Designing a nanobody against a Brevibacterium winged helix-turn-helix regulator

The target is a winged helix-turn-helix transcriptional regulator from Brevibacterium, possibly one domain of it: MTHPVRTHTHPGTDSHSHGVEESSGSADGLGHVDDLAAIERTAEVFKALATPSRLRILLVLSHGQSTVTNIVDITGLSQPLVSQHLKLLRGLHLVSVQRLGREAIYSLMDDHVAHIILDAMAHTTEPLEG

The starting nanobody, numbered sequentially along its chain, is: QVQLQESGGGLVQAGGSLRLSCAASGRTHYILTMGWFRQAPGKEREFVAAIMTQLGPTNYADSVKGRFTISRDNAKNTVYLQMNSLKPEDTAVYYCAAKALGGTSGRTLYWGQGTQVTVSS

All structures and changes in binding described here come from computation rather than measurement.

Q: In the binder, P57 of CDR2 rests against target I74, and G103 of CDR3 makes a backbone hydrogen bond to target H115. What does P57->A + G103->S do?

A: The modelled interaction gets stronger, and this becomes the best design so far. A57 only grazes I74, and S103 only grazes H115. Binder M52 now packs against I74, while binder L55 loses its packing on target H63. Removing proline's rigid ring may let CDR2 settle differently, but neither replacement can be credited separately.

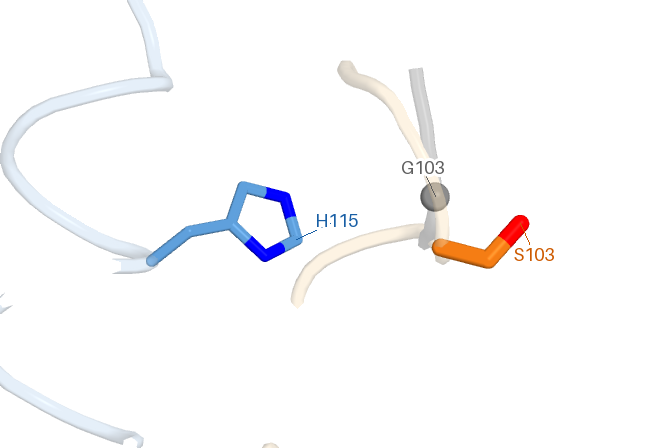
G103->S is shown beside target H115, with the old side chain gray, the new one orange and target residues blue. Only one of the repeated predictions is pictured each time, with dashes for its possible hydrogen bonds; the discussion ignores those that don't recur across predictions.

Q: Binder Y30, in CDR1, lies against target H115, L118 and D119 and hydrogen-bonds to D119. Binder L101, in CDR3, packs on target D111, A114, H115 and L118. How does Y30->D + L101->F fare?

A: Computed binding drops sharply, and the candidate is discarded. The model cannot place it with confidence, so there are no new contacts to inspect. Aspartate would bring a negative charge near D119, and phenylalanine may crowd the helix surface that leucine fits. Either could be responsible.

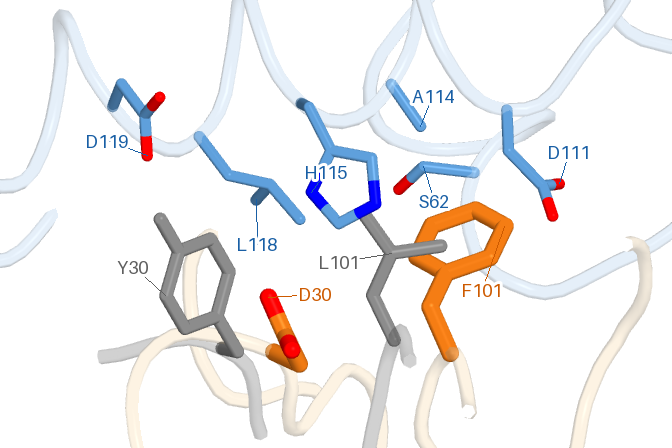
Y30->D + L101->F is shown with target S62, D111, A114, H115, L118 and D119.

Q: Binder H29, in CDR1, sits against target A122, and binder S103 skims target H115. What follows from H29->L + S103->E?

A: The candidate ranks about level with the best design so far, which stays. L29 brushes target H115 and D119, and E103 still only skims H115. Binder Y30 gains hydrogen bonds to the backbone of target L118 and D119 but stops packing on D119. Binder Q54 gains a backbone hydrogen bond to target H63, while binder L32 loses its packing on target S62 and H63. These gains and losses may cancel.

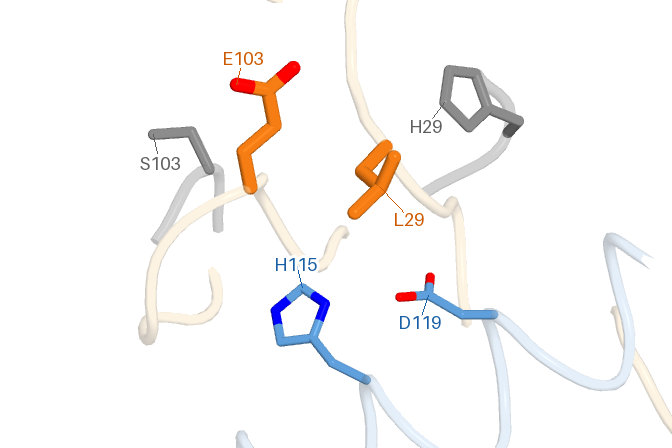
H29->L + S103->E is shown near target H115 and D119, with the old binder laid onto the new pose.

Q: In CDR2, binder L55 nestles against target L59, V60 and I74. In CDR3, the backbone of binder G106 hydrogen-bonds to target D111. What is the effect of L55->F + G106->R?

A: The predicted effect is strongly negative, with no reliable bound structure, and both replacements are dropped. The target patch is hydrophobic, but an aromatic ring may be the wrong shape for it. Arginine could in principle pair with D111, yet the loop may need glycine's flexibility or small size.

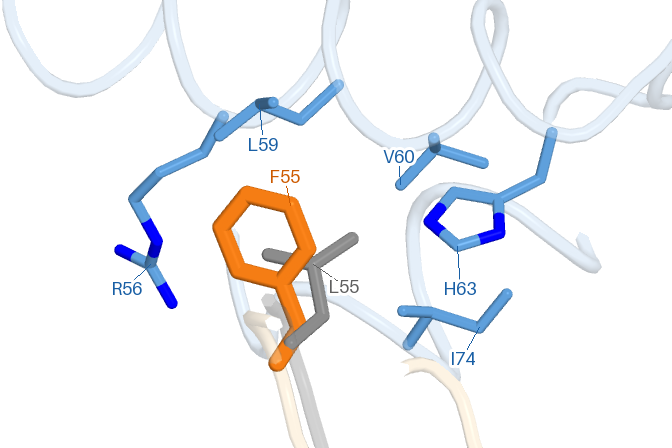
L55->F is laid onto the earlier design's pose, among target R56, L59, V60, H63 and I74.

Q: Binder L32, in CDR1, packs against target S62, H63 and L118, with a backbone hydrogen bond to H63. Binder L55 covers target L59, V60 and I74. Where does L32->S + L55->V rank?

A: It ranks far lower and is set aside, with no trustworthy pose. Serine is small and polar, and valine, though hydrophobic, has less reach than leucine. Either could leave a gap against the target.

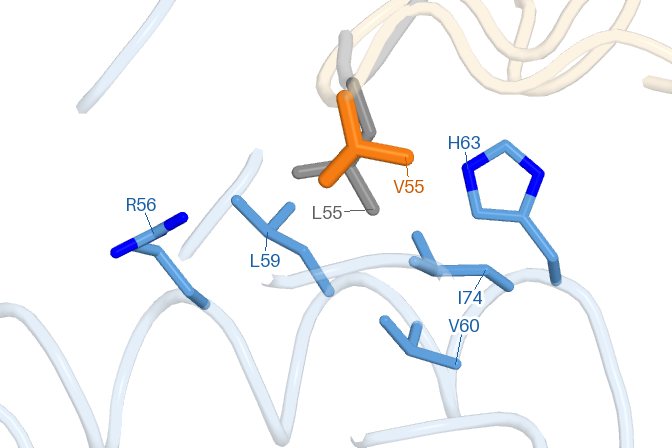
L55->V is laid onto the earlier design's pose, among target R56, L59, V60, H63 and I74.

Q: Binder L32 contacts target S62, H63 and L118, and its neighbour T33 hydrogen-bonds to H63. What happens with L32->G + T33->S?

A: By the model, this candidate is much less likely to bind, and it is not kept. Its placement is uncertain. Serine retains threonine's hydroxyl, whereas glycine removes the whole leucine side chain and loosens the backbone. Position 32 is therefore the likelier cause, though the pair cannot prove it.

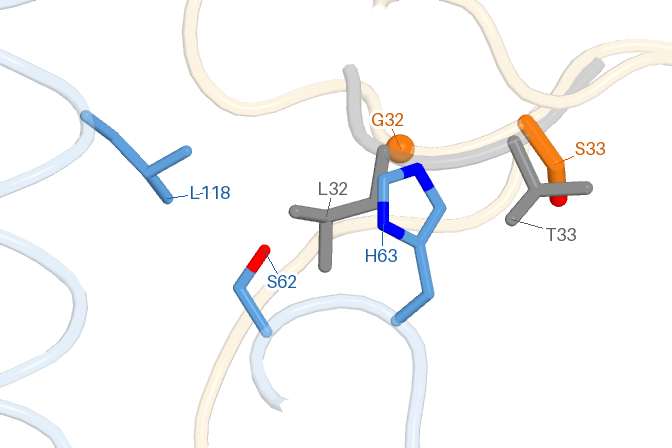
L32->G + T33->S is shown with target S62, H63 and L118.

Q: Binder Q54, in CDR2, leans on target M121. What does Q54->L do alone?

A: Computed binding is essentially unchanged, so glutamine stays. L54 packs on M121 too. Leucine is a natural partner for methionine's nonpolar side chain, but in this design it shows no clear advantage.

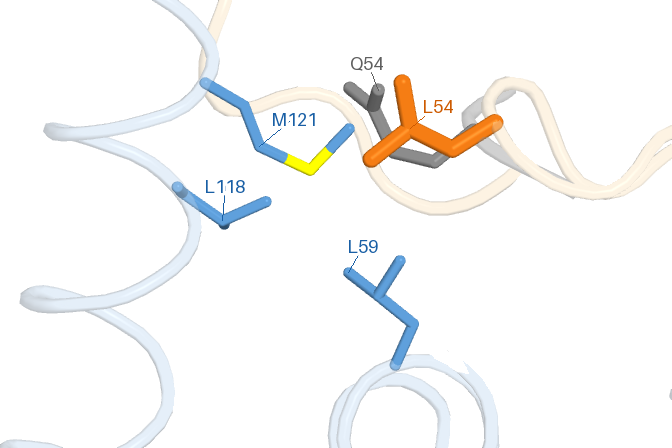
Q54->L is shown near target L59, L118 and M121.

Q: Binder R107, in CDR3, forms a salt bridge with target D111 and hydrogen-bonds to the backbone of target S62. Binder L32 sits against target S62, H63 and L118. How does L32->Y + R107->N turn out?

A: The modelled interaction gets much weaker, and the best design so far stands. No dependable pose emerges. Asparagine lacks the charge for a salt bridge and is much shorter than arginine, while tyrosine may overfill leucine's space. Their contributions cannot be separated.

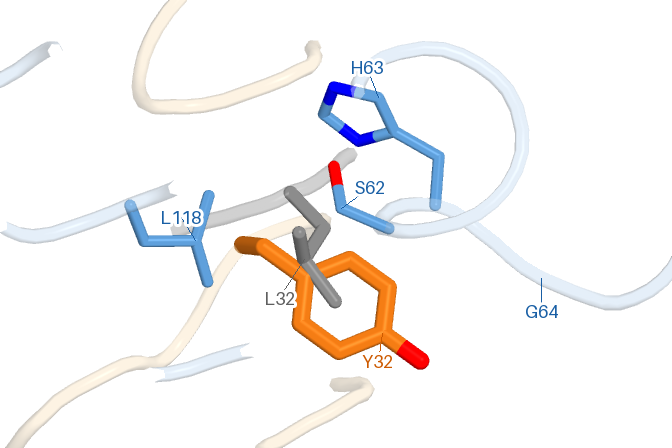
L32->Y is shown with target S62, H63, G64 and L118.

Q: Binder Y30 lies along target H115, L118 and D119, and binder L55 meets target L59, V60 and I74. What comes of Y30->V + L55->G?

A: Computed binding goes far down, no convincing complex forms, and the pair is rejected. Valine has neither tyrosine's broad ring nor its hydroxyl for bonding to D119, and glycine offers the hydrophobic patch no side chain. The candidate probably gives up packing in both loops.

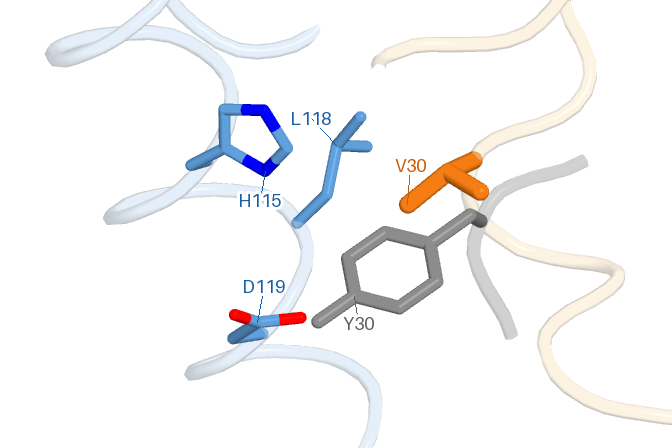
Y30->V is shown with target H115, L118 and D119.

Q: Binder H29 touches target A122, and binder L55 packs on target L59, V60 and I74. What about H29->M + L55->E?

A: The predicted effect is heavily negative, the pose is unresolved, and neither replacement is retained. Position 29 accepts leucine in an earlier candidate, so suspicion falls on glutamate, whose charge would be costly to bury among nonpolar side chains.

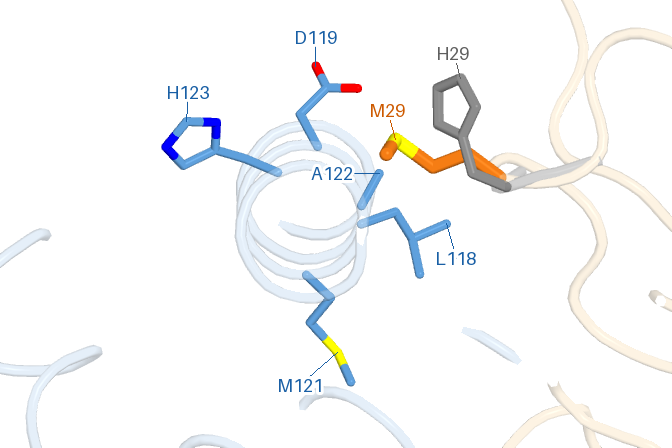
H29->M is laid onto the earlier design's pose, near target L118, D119, M121, A122 and H123.

Q: Binder S103 makes only glancing contact with target H115. What does S103->A change?

A: The ranking hardly moves, and serine is kept. A103 makes the same glancing contact, which suggests that the serine hydroxyl contributes little.

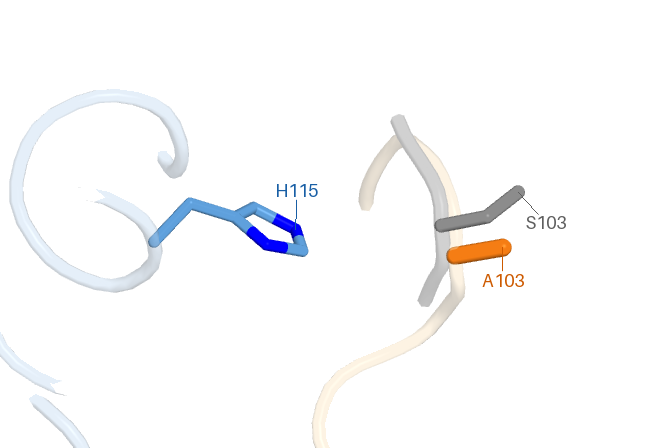
S103->A is shown beside target H115.

Q: Binder A57 grazes target I74, and binder T104, in CDR3, makes a backbone hydrogen bond to target H115. How does A57->L + T104->W compare?

A: It is about as likely to bind, by the model, and is not adopted. L57 packs on I74, while W104 merely brushes target H112 and H115. Binder Q54 and L55 gain packing on target H63, but binder Y30 loses it on target L118, and binder M52 on I74. The added bulk seems to redistribute contacts without a net gain.

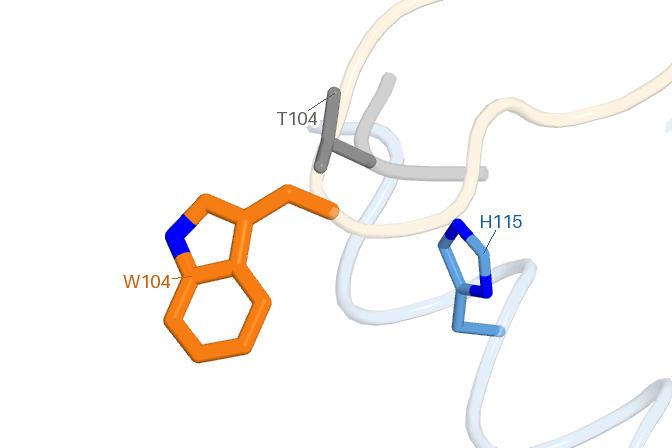
T104->W is shown beside target H115.

Q: Binder T53, in CDR2, has no consistent contact with the target, and binder S105, in CDR3, lightly touches target D111 and H115. What is the result of T53->V + S105->G?

A: The modelled interaction gets much stronger, making this the best design so far. V53 still has no consistent contact, and G105 touches the same residues just as lightly. Binder L55 gains packing on target R56. The contacts hardly explain so large a gain; either replacement may help its loop adopt a suitable shape.

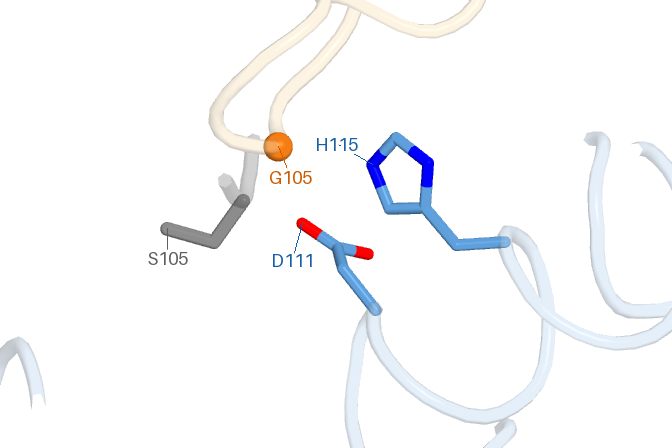
S105->G is shown with target D111 and H115.

Q: With V53 and G105 in place, binder Q54 still leans on target M121. What does Q54->L do in this setting?

A: Computed binding goes up, and leucine joins the best design so far. L54 packs on M121, while binder L55 loses its packing on target R56. The same replacement is neutral in the earlier design, so its value appears to depend on V53, G105 or both. They may position leucine better against methionine, though the contacts do not show how.

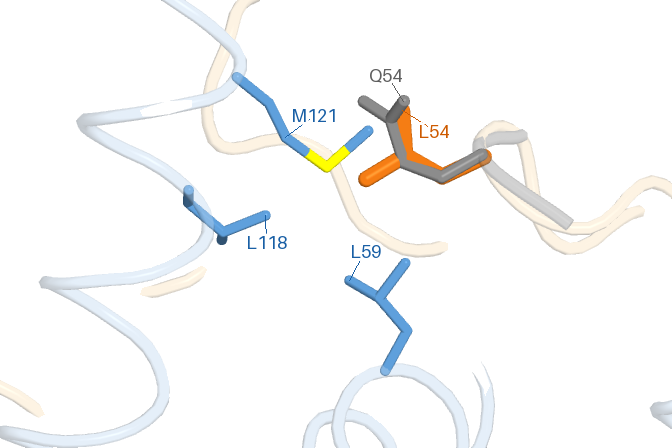
Q54->L is shown near target L59, L118 and M121.

Q: Binder L32 packs on target S62, H63 and L118, and its backbone hydrogen-bonds to H63. What does L32->A do alone?

A: The candidate ranks far lower, with no credible pose, and leucine stays. Here the loss belongs to a single replacement. Alanine can still make backbone hydrogen bonds, so the leucine side chain is probably what matters. Candidates with serine, glycine or tyrosine here also fall, consistent with a need for leucine's size and shape.

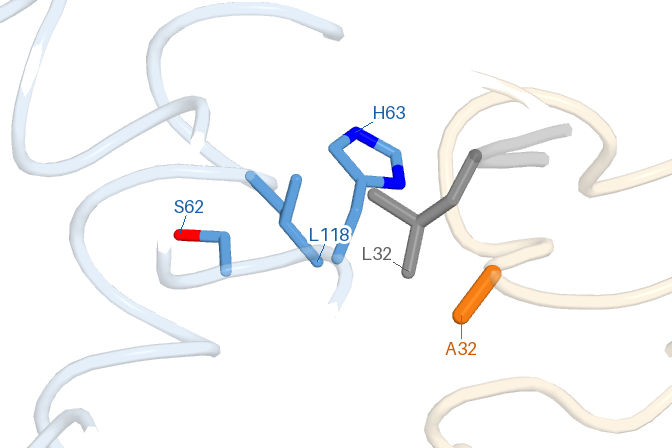
L32->A is shown with target S62, H63 and L118.

The best design overall carries T53->V + Q54->L + P57->A + G103->S + S105->G. It ranks far higher than the start, and its predicted interface is moderately confident.

Its sequence is: QVQLQESGGGLVQAGGSLRLSCAASGRTHYILTMGWFRQAPGKEREFVAAIMVLLGATNYADSVKGRFTISRDNAKNTVYLQMNSLKPEDTAVYYCAAKALGSTGGRTLYWGQGTQVTVSS

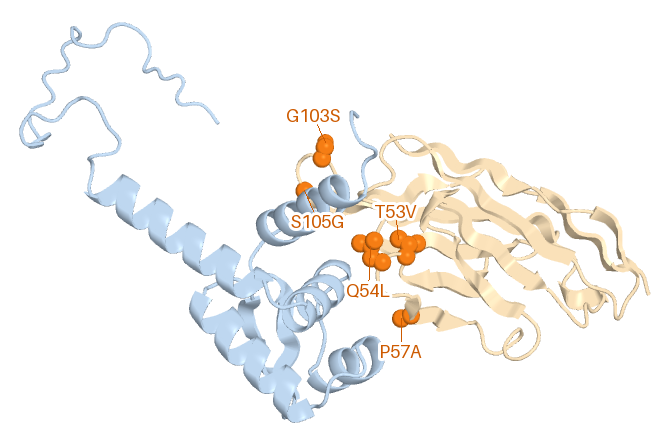
The final complex is shown with the target pale blue, the binder pale orange and the side chains that differ from the start as orange spheres.

The predictions favor well-fitted nonpolar side chains against this target's helices. The clearest case is binder L32, against target S62, H63 and L118. Binder L55, against target L59, V60 and I74, also seems to need leucine, although it is only ever replaced alongside another residue. With the same caveat, the predictions favor keeping binder Y30 at target L118 and D119, binder L101 along the target helix from D111 to L118, and binder G106 and R107 for their polar contacts with target D111.

Around this core, they favor V53 and G105 together, with L54 facing target M121. Binder positions 29, 57, 103 and 104 look more tolerant, though extra bulk there brings no computed gain. The changes to avoid are shrinking or enlarging the core leucines, burying a charge in the hydrophobic patch, and giving up Y30's ring or R107's positive charge.